The target is an MbtH-like domain-containing protein from Actinomycetes, one of a family of small proteins that assist nonribosomal peptide synthetases. The site spans a strand and the helices and loops around it, and is largely hydrophobic, with several tryptophans and some charged residues.

Target sequence: MLSSNPFDDEQGSFFALINDEGQYSLWPTFAAVPDGWTVALGDPSRGVDGGVSRDEAMEFIDREWTTLQPAGKSHA

The starting design, a helical minibinder of 71 residues: SERMRMKRRVYVVLNTVKLLAQNAETFGFKEKSEIINVGEDLLEELVGDPAYQDLVEDAKERIKKIVAENF

Folding the sequences together gives this model.
């Protein structure tokens, strides 16, 4: 059985993903990147070695999503 | 604002849970509850401040719906 939470692995490796609406998600590097999402932080050509910690991915998202917000959400 | 940042973190969790539900076989998830538990644990890790408990409780209900719709 996999661990109960793949995102709670101290040794875990993650991408920050972004979609065409400018939203983000977390994704473990051992799984294929889903259609409709691209890697915003990490290097998918390096597999597990291209990932970052969960905390690093979330710090990136906090910075990128927040720093772009003075005009509000996307085109809406 | 810090509350808006926490709302965006909730969206990160919801987006991730949707993707997990759509890819459950890759992760070996056999039951909806496994994905719901992963989502709830991640939510509490990222939005754990008691000041935002209202966001957490709302997000837990949304996690259940997302998993039901995508698993």
């Amino acid at each position: 059985m996999l661990s109960s939470n793949p995102f709670d692995d101290e040794q875990g490796s993650f991408f920050a993903l972004i979609n065409d609406e400018g939203q983000y998600s977390l994704w473990p590097t051992f799984a294929a990147v889903p259609d409709g999402w691209t890697v915003a932080l990490g290097d998918p050509s390096r597999g597990v070695d291209g990932g970052v910690s969960r905390d690093e991915a979330m710090e990136f998202i906090d910075r990128e999503w927040t720093t772009l917000q003075p005009a509000g959400k996307s085109h809406a | 604002s810090e509350r808006m940042r926490m709302k965006r973190r909730v969206y990160v969790v919801l987006n991730t849970v949707k993707l997990l539900a759509q890819n459950a076989e890759t992760f070996g998830f056999k039951e909806k509850s496994e994905i719901i538990n992963v989502g709830e644990d991640l939510l509490e890790e990222l939005v754990g401040d008691p000041a935002y408990q209202d966001l957490v409780e709302d997000a837990k209900e949304r996690i259940k719906k997302i998993v039901a719709e995508n698993f």

Nothing here is measured in an experiment: structures and binding effects are all computed predictions.

At the start, the binder's first helix runs from target Trp65 across the strand to target Trp27, while its second helix meets target Phe7, Arg54 and Met58. Each mutant is made from, and compared with, the best design so far, called the parent. Changes are always in the binder.

## Mutant 1: position 8

Changing Arg8 to Ile has a positive predicted effect. In the first helix, arginine rests only against target Trp65, whereas isoleucine also meets Thr66, Thr67 and Leu68 in the same loop. A branched hydrocarbon probably fits this surface better than a flexible, charged side chain. Although binder Val12 loses contact with target Tyr24, this mutant becomes the parent.

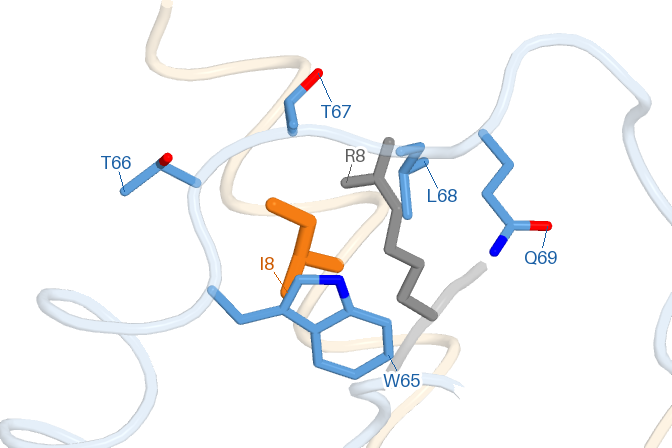
Arg8 to Ile beside target Trp65 through Gln69, with the old side chain gray, the new one orange and target residues blue. Each close-up shows one of several predicted models, with close polar atoms joined by dashes; the text counts only contacts that most of the models share.

## Mutant 2: position 15

Asn15 to Leu leaves predicted affinity about the same. Asparagine, midway along the first helix, hydrogen-bonds to target Gln23 and the Tyr24 backbone and touches Trp37. Leucine gives up those bonds but lies against target Gln23, Trp37 and Trp65, so hydrophobic contact may offset the loss. The parent keeps Asn15.

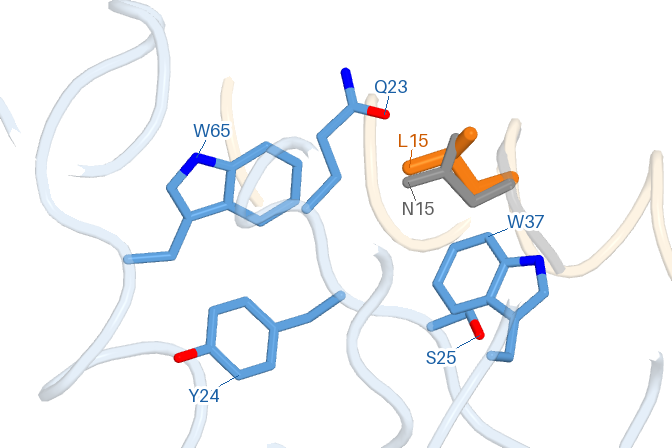
Asn15 to Leu, with target Gln23, Tyr24, Trp37 and Trp65.

## Mutant 3: position 41

With Asp41 to Asn, the mutant comes out level in the prediction. Either side chain only grazes target Asn5 from the second helix, so removing the charge seems to have little to act on. The change is not adopted.

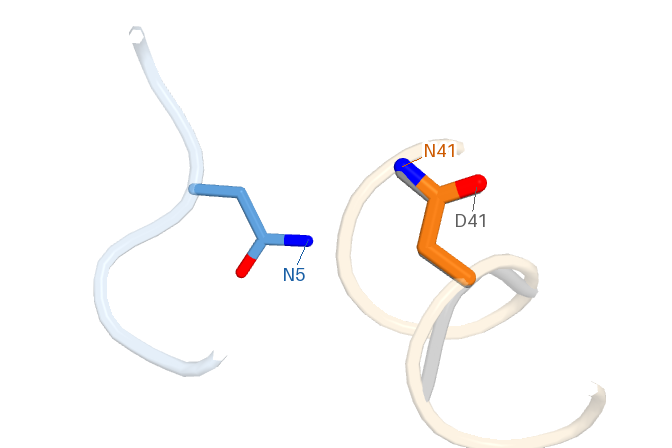
Asp41 to Asn near target Asn5.

## Mutant 4: positions 11 and 62

Tyr11 to Met together with Arg62 to Gln is predicted to be harmless, but offers no gain, and the parent stands. Methionine covers target Trp65 and Leu68 as tyrosine does, suggesting that the aromatic ring is dispensable. Binder position 62, in the third helix, has no lasting contact with the target in either form.

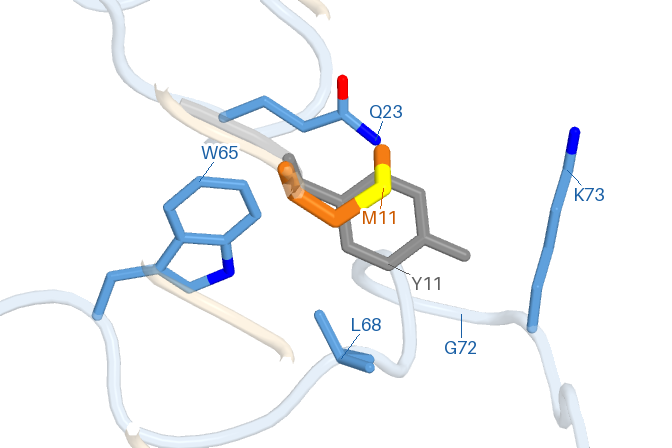
Tyr11 to Met, with target Gln23, Trp65 and Leu68.

## Mutant 5: positions 9 and 20

Combining Arg9 to Met with Leu20 to Lys gives what is expected to be a much weaker binder. Methionine touches target Met58 and Asp62 but cannot replace arginine's salt bridge to Asp62. Lysine loses leucine's contact with target Trp27 and puts a charge beside the nonpolar Phe7. Binder Val12 also loses target Ser25 and Leu26. Either change could be responsible, and both are dropped.

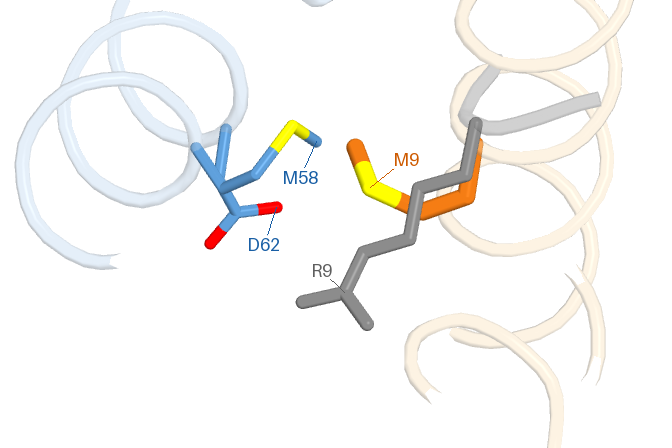
Arg9 to Met facing target Met58 and Asp62.

## Mutant 6: positions 42 and 62

Leu42 to Tyr with Arg62 to Asp comes out behind in the prediction and is set aside. Leucine, in the second helix, sits against target Phe7 and Leu26; tyrosine trades Phe7 for Arg54, against which binder Glu45 no longer packs. The larger ring may fit poorly. Binder position 62 still lacks steady contact, although its charge reversal could matter too.

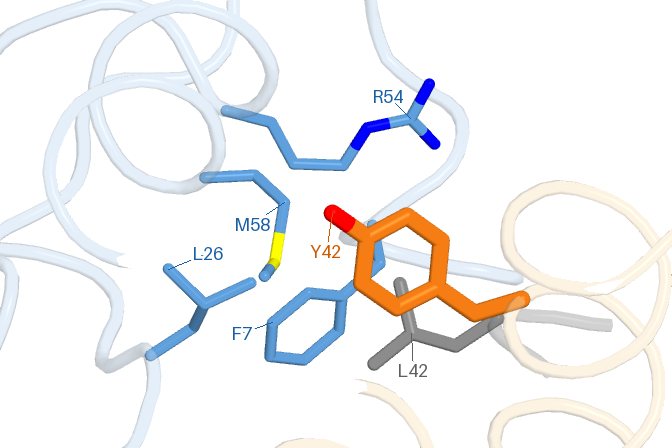
Leu42 to Tyr among target Phe7, Leu26, Arg54 and Met58.

## Mutant 7: positions 11 and 19

For Tyr11 to Val plus Leu19 to Met, the predicted effect is neutral. Even the small valine reaches target Trp65 and Leu68. Methionine retains leucine's contacts with target Trp27, Pro34 and Trp37 and adds Ser25, while binder Val12 and Asn23 lose target Leu26 and Trp27, respectively. Gains and losses may cancel, and the parent is unchanged.

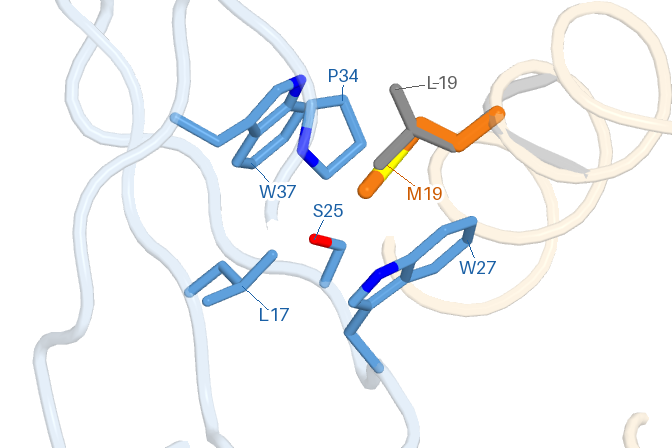
Leu19 to Met, with target Ser25, Trp27, Pro34 and Trp37.

## Mutant 8: positions 20 and 56

After Leu20 to Val and Val56 to Ile, predicted affinity is higher, and both are carried forward. Valine touches target Phe7 and Trp27 as leucine does, and binder Thr26 takes over from Phe27 against target Ala31. The shorter side chain may let the first helix settle differently. Position 56, in the third helix, stays off the target but could affect the binder's own packing, so neither change can take sole credit.

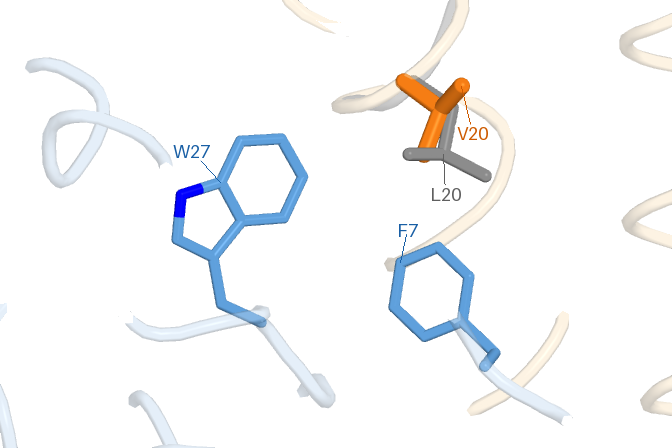
Leu20 to Val beside target Phe7 and Trp27.

## Mutant 9: position 4

Met4 to Gly makes little difference to predicted affinity. Removing this side chain near the start of the first helix loses its contact with target Leu68, while binder Arg5 gains a possibly compensating salt bridge to target Asp62. Met4 stays in the parent.

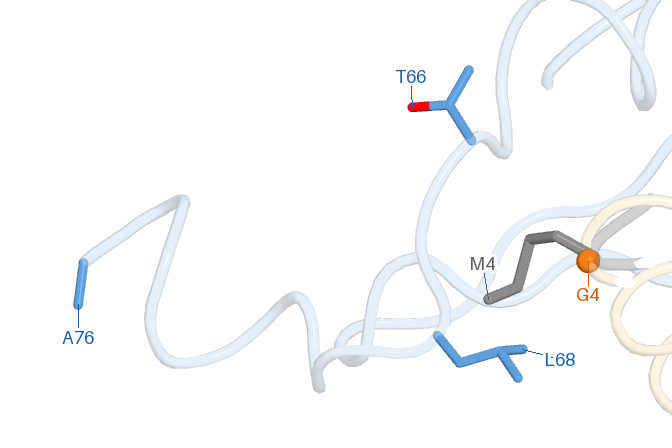
Met4 to Gly, with target Thr66, Leu68 and Ala76.

## Mutant 10: position 27

Phe27 to Tyr is predicted to be very harmful. At the far end of the first helix, phenylalanine nestles among target Pro6, Phe7, Trp27, Pro28 and Phe30. Tyrosine keeps these neighbours except Phe7. Its only addition is a hydroxyl, which probably crowds this nonpolar pocket or is buried without a partner. Phe27 is retained.

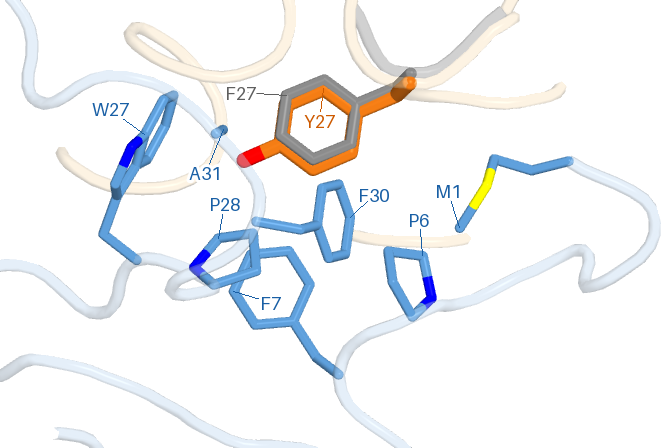
Phe27 to Tyr among target Pro6, Phe7, Trp27, Pro28 and Phe30.

## Mutant 11: positions 36 and 41

The mutant with Ile36 to Tyr and Asp41 to Asn is expected to be a stronger binder, and becomes the parent. Asp41, by now hydrogen-bonded to target Ser3, gives way to an asparagine that touches and hydrogen-bonds to target Asp8. A neutral amide plausibly suits that acidic neighbour better. Binder Leu42 meanwhile shifts from target Leu26 to Phe7.

Position 36, also in the second helix, has no stable target contact before or after. Since Asn41 alone is neutral in mutant 3, the gain may depend on Tyr36, the pairing or the newer parent.

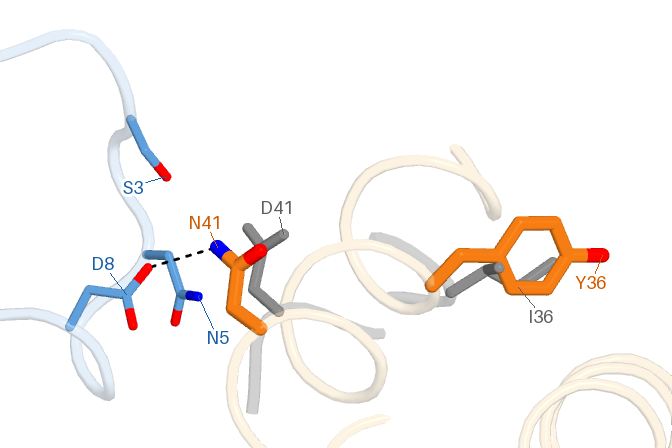
Asp41 to Asn and Ile36 to Tyr, with target Ser3, Asn5 and Asp8.

## Mutant 12: positions 11 and 27

Tyr11 to His with Phe27 to His comes out far behind in the prediction, and neither is kept. His11 preserves the contacts with target Trp65 and Leu68. His27 holds target Trp27 and Pro28 but loses Pro6, Phe7 and Phe30. Given the earlier tolerance at position 11, the smaller, more polar ring at 27 is the likelier cause.

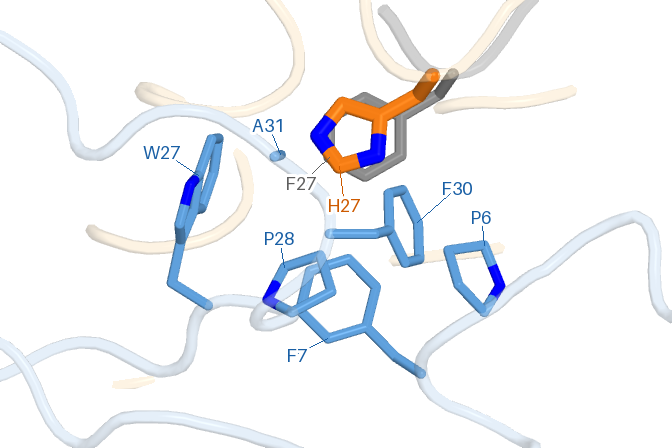
Phe27 to His, with target Pro6, Phe7, Trp27, Pro28 and Phe30.

## Mutant 13: positions 19 and 46

With Leu19 to Phe and Leu46 to Val, predicted affinity is much lower, so the parent stands. Phenylalanine adds target Ser25 to leucine's contacts, but binder Asn15 loses its hydrogen bond to target Gln23, and binder Thr16 trades packing against target Leu26 for a bond to Ser25. The bulky ring may displace the first helix. Valine still reaches target Met58, though it may cover it less well.

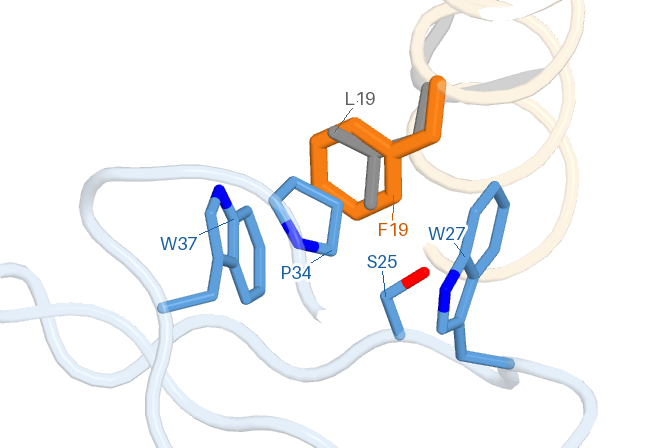
Leu19 to Phe beside target Ser25, Trp27, Pro34 and Trp37.

## Mutant 14: positions 9 and 16

Arg9 to Leu plus Thr16 to Pro has a strongly negative predicted effect. Leucine forfeits the salt bridge to target Asp62 and merely brushes Met58. Proline keeps target Phe7 but loses threonine's packing against Leu26 and its hydrogen bond to that residue's backbone. Proline also tends to distort helices, which may explain why binder Val12, Asn15 and Phe27 lose contacts. Both changes are discarded.

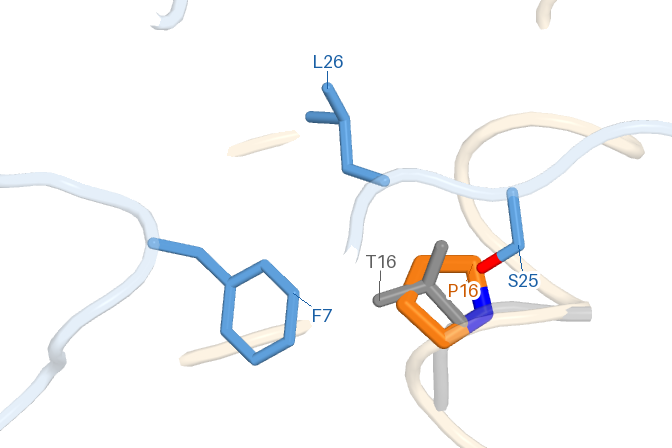
Thr16 to Pro near target Phe7, Ser25 and Leu26.

## Mutant 15: positions 11 and 42

Pairing Tyr11 to Phe with Leu42 to Met is predicted to be harmful, and the parent stays. Phe11 still meets target Trp65 and Leu68, and Met42 still meets target Phe7. Binder Thr16 stops packing against target Leu26, but the contacts offer no clear explanation.

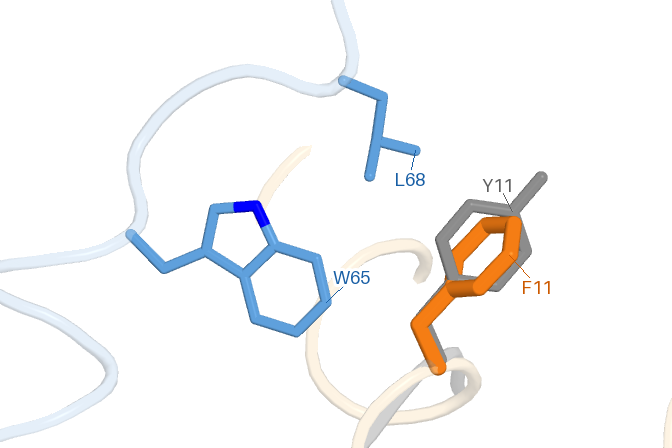
Tyr11 to Phe beside target Trp65 and Leu68.

## Mutant 16: positions 8 and 20

Ile8 to Val with Val20 to Thr is expected to give a weaker binder. Val8, a carbon shorter, keeps target Trp65 and Leu68 but loses Thr66 and Thr67. Threonine resembles valine in shape, yet is polar and only skims target Phe7 and Trp27. Both changes plausibly loosen the packing, and neither is adopted.

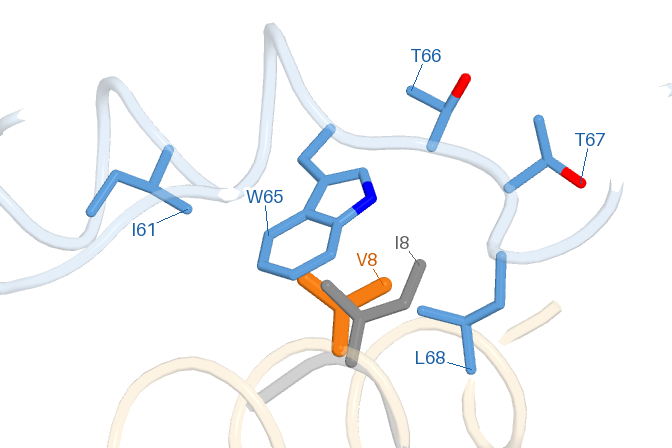
Ile8 to Val, with target Ile61 and Trp65 through Leu68.

## Mutant 17: position 8

Ile8 to Met comes out behind in the prediction. Methionine reaches the same target loop, Trp65 through Leu68, although binder Met4 loses target Leu68. Touching the same residues need not mean fitting equally well, and the stiffer, branched isoleucine may match the loop more closely. Ile8 remains.

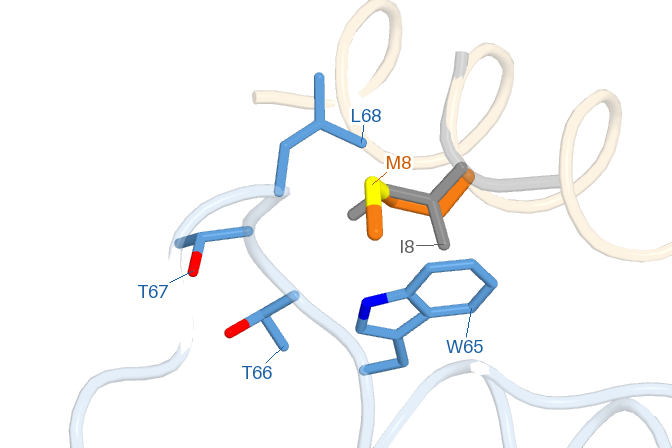
Ile8 to Met beside target Trp65, Thr66, Thr67 and Leu68.

## Mutant 18: positions 19 and 41

For Leu19 to Val with Asn41 to Gln, predicted affinity is lower, and both are dropped. Valine still touches target Trp27, Pro34 and Trp37, but may fill the space less fully. The longer glutamine loses the hydrogen bond to target Asp8 and only grazes it and Asn5. The two effects cannot be separated.

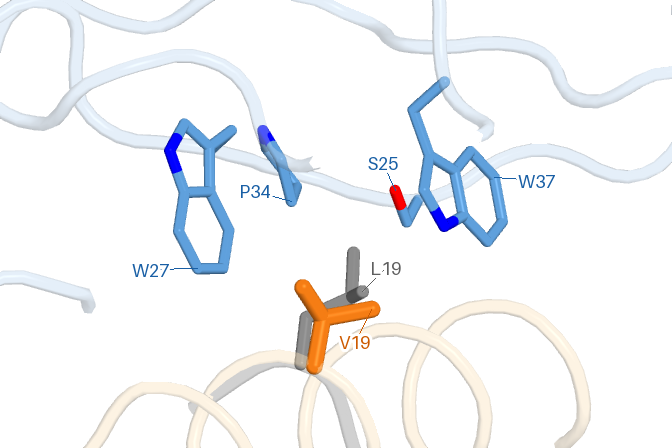
Leu19 to Val, with target Ser25, Trp27, Pro34 and Trp37.

## What the target wants

The best design is mutant 11, which carries Arg8 to Ile, Leu20 to Val, Ile36 to Tyr, Asp41 to Asn and Val56 to Ile. It comes out far ahead of the start in the prediction, with a confidently modelled interface.

Final sequence: SERMRMKIRVYVVLNTVKLVAQNAETFGFKEKSEIYNVGENLLEELVGDPAYQDLIEDAKERIKKIVAENF

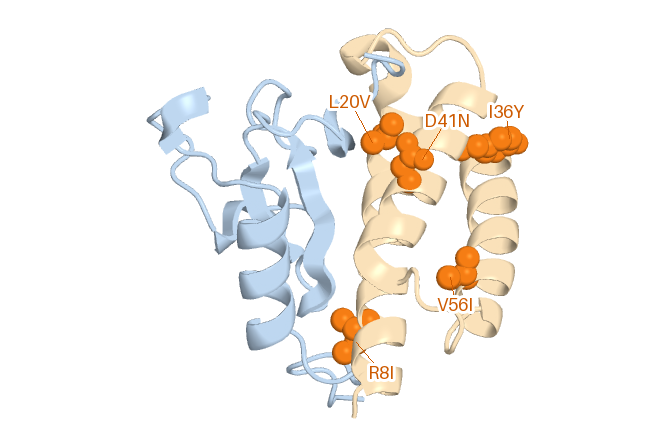
The final complex, with the target pale blue, the binder pale orange and side chains that differ from the start as orange spheres.

The predictions favor closely fitted hydrophobic side chains along the binder's first helix: isoleucine at 8 against the target's Trp65 loop, leucine at 19 (methionine seems tolerated) by target Trp27 and Trp37, a compact valine at 20, and phenylalanine at 27 among the target's aromatics and prolines. Binder Val12, Leu42 and Leu46 extend this surface. The favored design also has polar links from binder Arg9 to target Asp62, binder Thr16 to the target's Leu26 backbone, and binder Asn41 to target Asp8. Binder positions 4, 11 and 15 appear more forgiving.

The clearest things to avoid are a polar ring at 27 and a long, flexible side chain at 8. Less certainly, because the evidence comes from paired changes, the predictions disfavor polarity at 20, a bulkier or shorter residue at 19, proline at 16, and replacing Arg9 or Leu42.